User: The target is a metallophosphoesterase, and the binder is a 67-residue minibinder.
Target sequence: MKIRYCSDLHLEFADNKEYIRNNPIEPIADILILAGDIVPFKIMDEHKDFFDYISRNFETTFWIPGNHEYYYYKVDSSSFLDTKIRENVFLVNNCVKEVSGVNLIFSTLWSNISKAKHWTIQQAISDFKVIKCNNRLFNVDDYNLLHKESISFIQKALAVKSDNKNIVVTHHTPTFVNYPEKYINSKINEAFATNLTDFIEENDIDYWIYGHHHSNVNDFQIGNTKLVTNQLGYVKYNENVDFNSKAFIKI
Starting binder: GLDKPDIEDLRSAAVMLGMSFKDAEAMNKDQLVDFITEEDKKELGIKMNREEFIEYLAKLLPMLTRH

A model of the two together, with the target as the first chain:
Amino acid sequence: MKIRYCSDLHLEFADNKEYIRNNPIEPIADILILAGDIVPFKIMDEHKDFFDYISRNFETTFWIPGNHEYYYYKVDSSSFLDTKIRENVFLVNNCVKEVSGVNLIFSTLWSNISKAKHWTIQQAISDFKVIKCNNRLFNVDDYNLLHKESISFIQKALAVKSDNKNIVVTHHTPTFVNYPEKYINSKINEAFATNLTDFIEENDIDYWIYGHHHSNVNDFQIGNTKLVTNQLGYVKYNENVDFNSKAFIKI
Amino acid sequence: GLDKPDIEDLRSAAVMLGMSFKDAEAMNKDQLVDFITEEDKKELGIKMNREEFIEYLAKLLPMLTRH
């Protein structure tokens, strides 16, 4: 089974939409995984061309939300999603899909923003300016509760005994191991990554697919888990240089 | 003023709020600010006059392309 993966397509930006039109995701895989920040929910109906393309060219597509999916939109206090977008394109969050002896474990993840970084991050990122939760602006407490929900879900999904291989798919980065060197001293890194290194080592996970920080690194190992990422990022800022339209896992 | 925010950032924000890429390309800064102001009032309940909103956008819009 071939699984194609990518994230951070950001089709809301003209340069990104044009890049994907000229460099479409290659249709040589059974499953496509879209690991968040694909297109905001508010405007997804303006991108029928993209959803029609992936529906025609992949047997099954799973899309998890990133933070940009909720821009000018709302996130519910329970962020579970299992919604059909096309006959073979599914919007999923905090759910498990079993395909051909593989458990696909989908969660946005978010991250934990510590008290020490609370005000710095709340002022610095647009998540807290343009997302609503509970009929008010989304705040760091809401954000951290979504993270806690995601962790609890992933723990429960991995605790289920099976002979299946496990692939975890998140939008936020699950570790600071091998973190992009250009961001290592950033004061806002807690909004991009969370330290699950020990959790990853202690659980039976074959692959972890992630995104969000817009700086591709080579595949690497934590215990028996292979961490993989394939992020387009902002084409306007040349973050697309290491994007691979042919990236896949064979499992 | 309308020298800030940048027109490309205004176009991106308008598109996120539901304007087509074609329409966003055709509009000037004042038209984009007016559209974004109306839509942000609807979506977020923002209660700013136009001058305050322009300053808010100059701060907000660079963030939208970094995260």
Every structure and every outcome we discuss is a structure prediction model's output; no assay has measured any of it. The starting binder is the first incumbent. In the computational model, does P5V, in the loop near the start of the binder, tighten or loosen the complex with the target?

Model: P5V tightens the modelled complex, so the variant becomes the incumbent and Val5 is carried forward. The contacts don't really explain the gain. Neither Pro5 nor Val5 holds a steady contact with the target. The recorded change is next door, where the binder's Asp6 gains a salt bridge with the target's Lys236. The edit may help that pairing indirectly, but this is only an inference.

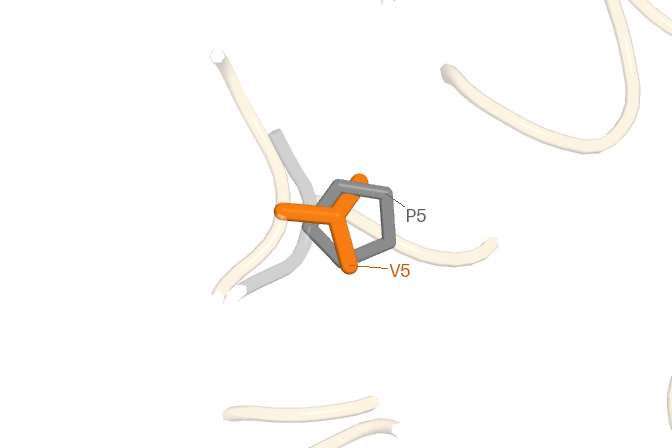
P5V in close-up, with the old side chain in gray and the new one in orange; no target residue is close enough to be drawn in blue. Only one of the repeated predictions is pictured each time, with dashes for its possible hydrogen bonds; a bond that most other predictions lack is treated as absent in the text.

User: Next, V15I in helix 1 together with L64V in helix 4. Which way does the pair shift predicted affinity for the target?

Model: Downward, and by a large margin; the incumbent stays. Residue 15 makes only marginal contact with the target's Glu12 and Ile43, before and after. Leu64 changes more. It rests against the target's Tyr71, and its backbone hydrogen-bonds to the target's Tyr234. Val64 keeps Tyr71 and adds Ser126, but that backbone bond is gone. The binder's Arg66 gains a hydrogen bond to the target's Tyr237, which evidently doesn't compensate. The lost bond may matter, though with two edits made at once the blame can't be assigned.

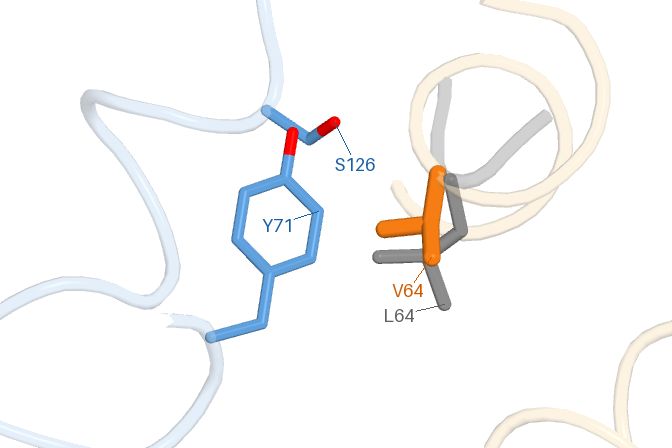
L64V beside the target's Tyr71 and Ser126.

User: Take Y56F and L60A, both in helix 4. Does this pair reduce the binder's predicted affinity for the target?

Model: Yes, affinity seems to decrease greatly, and the incumbent is kept. Residue 56 only grazes the target's Lys129 as either Tyr or Phe. Leu60 lies against the target's Lys129 and Val130, whereas the smaller Ala60 keeps just a faint touch on Lys129. Nearby, the binder's Met63 loses Ser126 and Lys129. Its Met16 swaps the target's Phe13 for Pro40 and Tyr71, and its Asp40 gains a hydrogen bond to Tyr72. A likely reason for the drop is the greasy surface lost at position 60, but the pair isn't separated here.

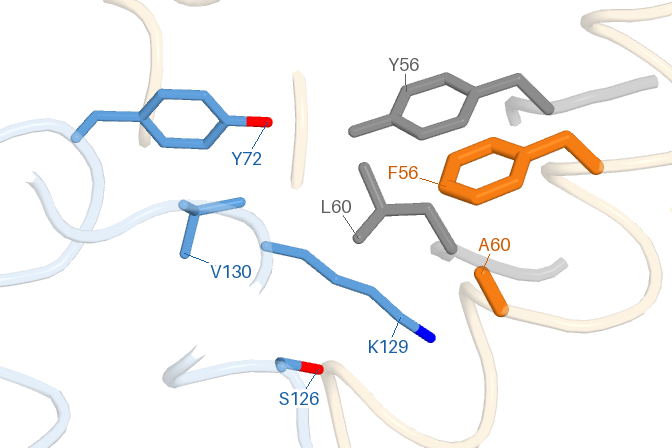
Y56F and L60A near the target's Tyr72, Ser126, Lys129 and Val130.

User: Now L17W in helix 1 with L64M in helix 4. Does the modelled complex tighten or loosen?

Model: It loosens badly, so the incumbent stands. In the incumbent, Leu17 sits against the target's Tyr72, while Leu64 covers Tyr71 and makes its backbone hydrogen bond to Tyr234. In the variant the model can't place either new side chain with confidence, so there are no new contacts to interpret. Trp is much bulkier than Leu and may not fit at 17, but Met64 could equally be involved.

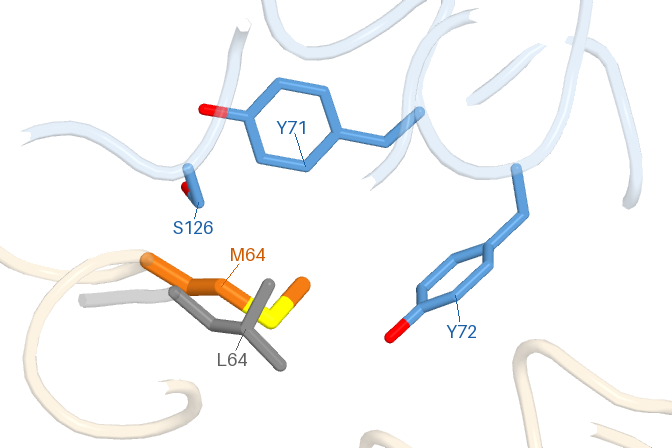
L64M near the target's Tyr71, Tyr72 and Ser126.

User: F21L is a single edit in helix 2. Predict the direction in which it shifts affinity for the target.

Model: Downward; affinity likely drops a long way, and the incumbent remains. Phe21 is a hub, touching the target's Glu12, Phe13, Ala14, Lys17 and His47. Leu21 keeps only Ala14. The binder's Asp6 also loses its salt bridge with the target's Lys236. Leu is still greasy but smaller and not aromatic, so the probable problem is that it can't cover the same patch.

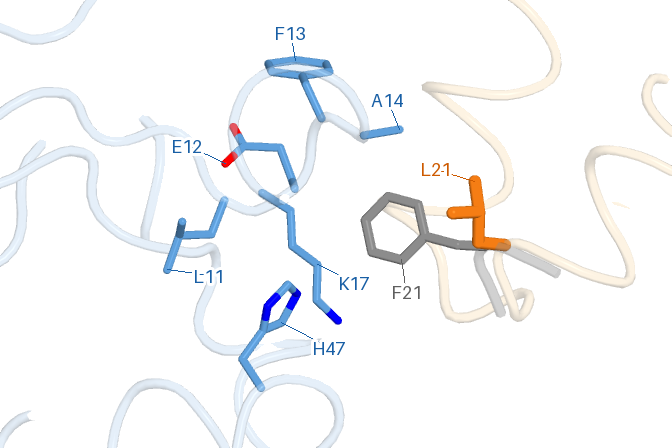
F21L among the target's Leu11, Glu12, Phe13, Ala14, Lys17 and His47.

User: What about E43S in helix 3 with L64N in helix 4? Does the pair reduce predicted affinity?

Model: Yes, affinity seems to fall steeply; the incumbent is unchanged. Glu43 forms a salt bridge with the target's Lys42. Ser43 has no charge to offer and instead makes a backbone hydrogen bond to the target's Lys132. Asn64 loses Leu64's contact with Tyr71 but gains hydrogen bonds: its backbone reaches the target's His68, Ser126 and Tyr234, and its side chain also bonds to Ser126. The binder's Met63 lets go of Ser126 and Lys129. More hydrogen bonds don't rescue this variant, perhaps because greasy contact and a charge pair are both lost. The pair alone can't say which counts more.

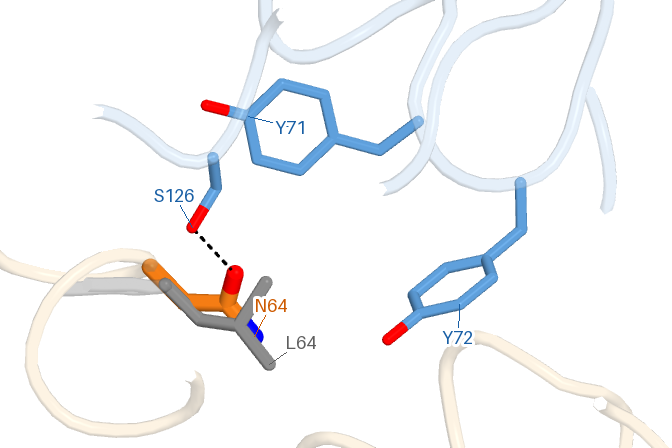
L64N near the target's Tyr71, Tyr72 and Ser126.

User: R66M falls in the loop at the end of the binder. In the computational model, does it tighten or loosen the complex?

Model: Neither; the modelled complex is about as good as before, and the incumbent is retained. Arg66 has only slight contact with the target's Tyr234. Met66 settles against the target's Ile125, a sensible greasy match, and the binder's His67 gains a hydrogen bond to Tyr183. These additions look favorable, yet they bring no clear predicted benefit, and the contacts don't show why.

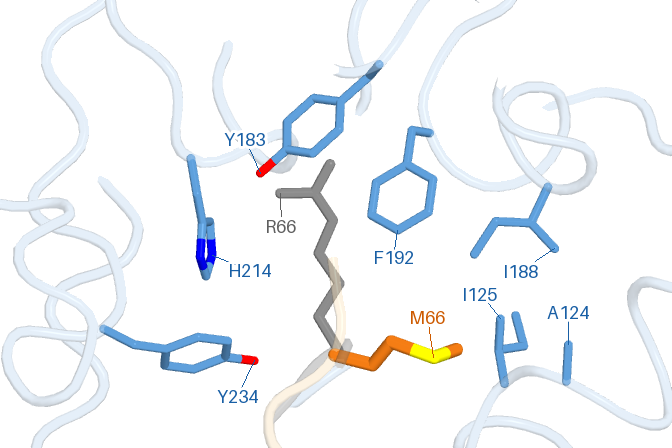
R66M near the target's Ala124, Ile125, Tyr183, Ile188, Phe192, His214 and Tyr234.

User: T65R is at the end of helix 4. Which way does it shift predicted affinity?

Model: Neither direction; affinity is likely about the same, so the incumbent holds. Thr65 touches the target's Phe13 and Tyr234. The longer Arg65 keeps both and adds Tyr237, but it also brings a positive charge close to the target's Lys236. The binder's Asp9 loses its salt bridge with that lysine, while His67 picks up contact with His214. Extra reach and unfavorable charge may roughly cancel.

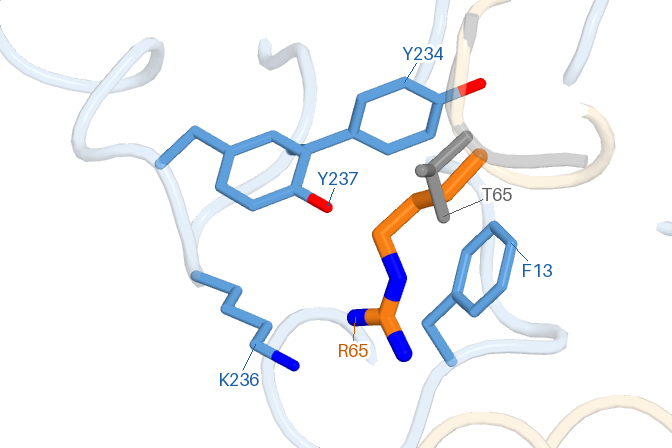
T65R beside the target's Phe13, Tyr234, Lys236 and Tyr237.

User: G18F replaces the glycine in the loop between helices 1 and 2. Does it reduce the binder's predicted affinity?

Model: Yes, affinity seems to decrease severely, and the incumbent stays. Gly18 only brushes the target's Ile43, so little direct contact is at stake. Phe18 can't be placed confidently. Glycine has no side chain, and a large ring may simply be too big for this spot, but the model gives no reliable contact to confirm that.

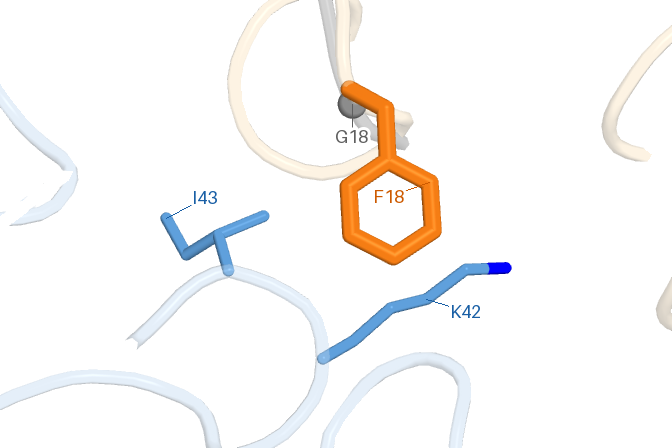
G18F near the target's Lys42 and Ile43.

User: L64N returns, this time alone. Does the modelled complex tighten or loosen?

Model: It loosens greatly, and the incumbent survives. Here nothing else is edited, so the loss belongs to L64N. Asn64 keeps the backbone hydrogen bond to the target's Tyr234 and adds bonds to Ser126 from both backbone and side chain. What disappears is Leu64's contact with Tyr71. The likely inference is that a polar side chain is a poor substitute for a greasy one against that aromatic ring.

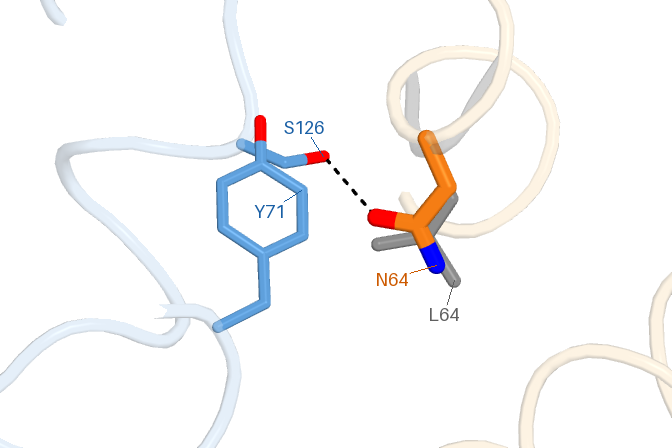
L64N beside the target's Tyr71 and Ser126.

User: S12R is in helix 1. Predict the direction in which it shifts affinity.

Model: Downward; affinity likely drops, plainly but less drastically than with L64N, and the incumbent is kept. Ser12 and Arg12 both lie against the target's Phe13, so that contact isn't the difference. Arg12 places a positive charge near the target's Lys236, and the binder's Asp6 and Asp9 both lose their salt bridges with that lysine. Repulsion between like charges, along with the lost pairings, is a reasonable explanation.

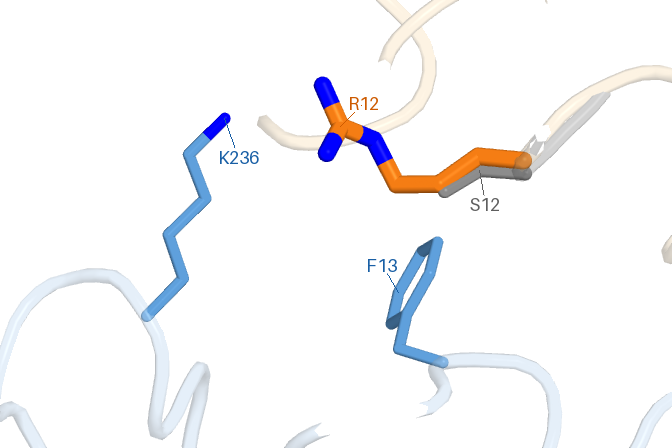
S12R near the target's Phe13 and Lys236.

User: L60H tests position 60 in helix 4 on its own. Does it reduce predicted affinity?

Model: Yes, affinity seems to decrease by a large amount, so the incumbent stays in place. Leu60 covers the target's Lys129 and Val130; His60 keeps Lys129 but loses Val130. The binder's Met63 also gives up Ser126 and Lys129. His is more polar than Leu, which probably suits the greasy Val130 less well. As a single edit, this shows that position 60 itself is sensitive.

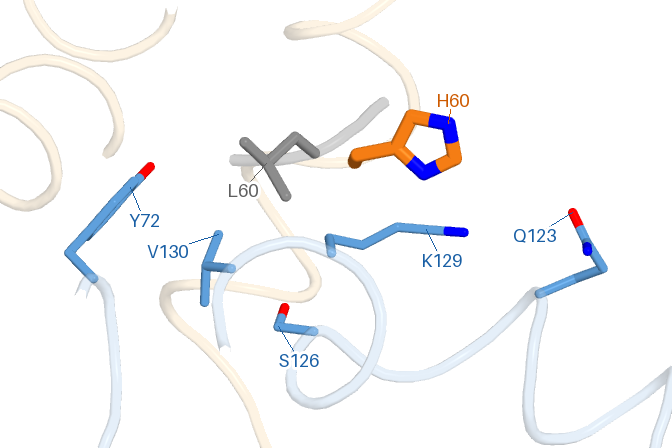
L60H near the target's Tyr72, Gln123, Ser126, Lys129 and Val130.

User: Y56I and L60F, both in helix 4, come next. Does the modelled complex tighten or loosen?

Model: It loosens markedly, and the incumbent remains. Ile56 loses Tyr56's faint touch on the target's Lys129. Phe60 is greasy, yet it only skims Ser126 and Lys129 and misses Val130. The binder's Met63 again loses Ser126 and Lys129. Elsewhere Met16 gains Tyr71, and Asp40 both touches and hydrogen-bonds to Tyr72, without rescuing the variant. Phe's larger, differently shaped side chain may fit poorly at 60, though Y56I could contribute.

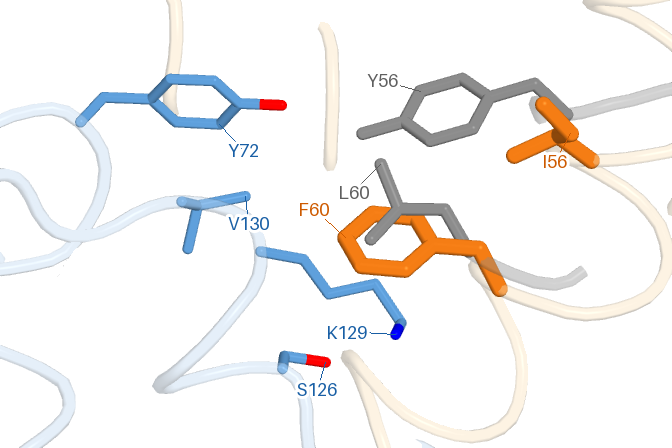
Y56I and L60F near the target's Tyr72, Ser126, Lys129 and Val130.

User: Consider S12D in helix 1 with T37K in helix 3. Which way does predicted affinity move?

Model: Upward; affinity likely rises, and this variant becomes the incumbent, carrying Asp12 and Lys37 alongside Val5. Asp12 keeps the contact with the target's Phe13. Residue 37 has no steady target contact before or after. The binder's Glu43 gains contact with the target's Lys42, while Asp6 loses its salt bridge with Lys236. A negative charge at 12 may suit the area around Lys236 better than a positive one, but no direct pairing is seen, and the two edits can't be credited separately.

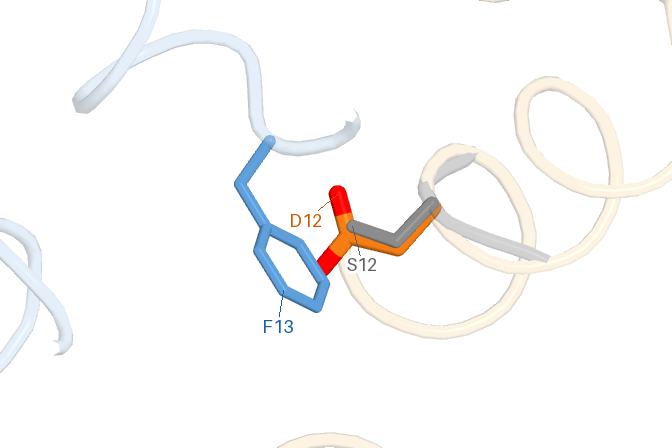
S12D beside the target's Phe13.

User: From that new incumbent, L17F in helix 1 is paired with L60Q in helix 4. Does the pair reduce predicted affinity?

Model: Yes, affinity seems to drop heavily, and the incumbent is unchanged. Leu17 sits against the target's Tyr72, and Leu60 against Lys129 and Val130. Neither Phe17 nor Gln60 gets a confident position in the model, so their contacts can't be compared. Gln's polarity is a plausible drawback at 60, but the share due to each edit is unknown.

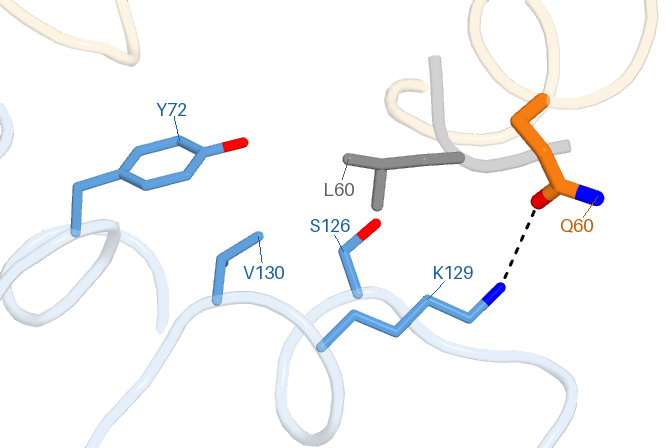
L60Q near the target's Tyr72, Ser126, Lys129 and Val130.

User: D40H is in helix 3. In the computational model, does it tighten or loosen the complex?

Model: It tightens the complex, and His40 joins the incumbent. Asp40 has only slight contact with the target's Tyr72 in the previous incumbent. His40 lies against that tyrosine and hydrogen-bonds to it. An aromatic, polar side chain can plausibly do both jobs at once. The binder's Glu43 loses some contact with Lys42, a cost the model evidently outweighs.

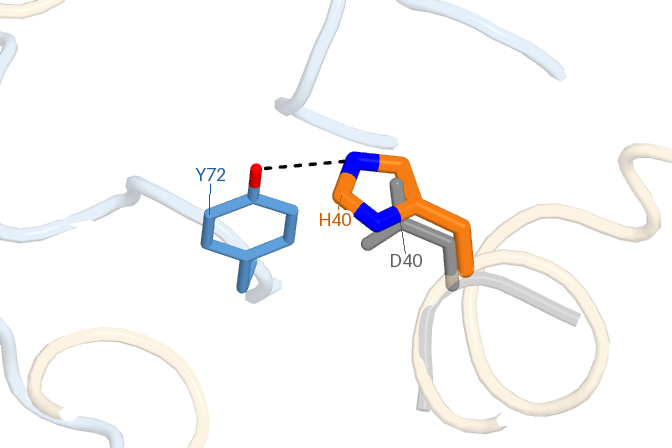
D40H beside the target's Tyr72.

User: Which design is the overall best, then?

Model: The last incumbent, which combines P5V, S12D, T37K and D40H. It is predicted to be far better than the starting binder, with a confidently modelled interface.
Final binder: GLDKVDIEDLRDAAVMLGMSFKDAEAMNKDQLVDFIKEEHKKELGIKMNREEFIEYLAKLLPMLTRH

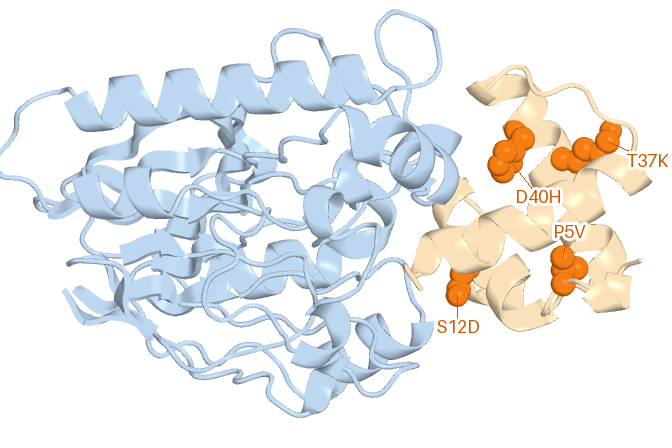
The whole final complex, with the target in pale blue, the binder in pale orange and the changed side chains as orange spheres.

User: What does this target want from a binder?

Model: The predictions favor a greasy core with well-placed polar and charged groups around it. Phe21 needs to stay large and aromatic to cover the target's Phe13 and its neighbors. Leu60 is best kept: Ala, Phe, His and Gln all accompany large losses, and His does so alone. Leu64 also looks hard to replace, with Asn clearly harmful by itself and Val and Met tested only in losing pairs. Leu17 deserves the same caution, since Trp and Phe were likewise tried only in pairs.

Around that core, His40 suits the target's Tyr72, and an acidic Glu43 can pair with Lys42. Near Lys236, avoid a positive charge at position 12; Asp is compatible there, though its own benefit is unproven. Position 65 tolerates Arg, and position 66 accepts Met, with no clear gain from either. Keep Gly18 free of a bulky ring. Finally, P5V helps in the model without touching the target, a reminder that contacts don't explain everything.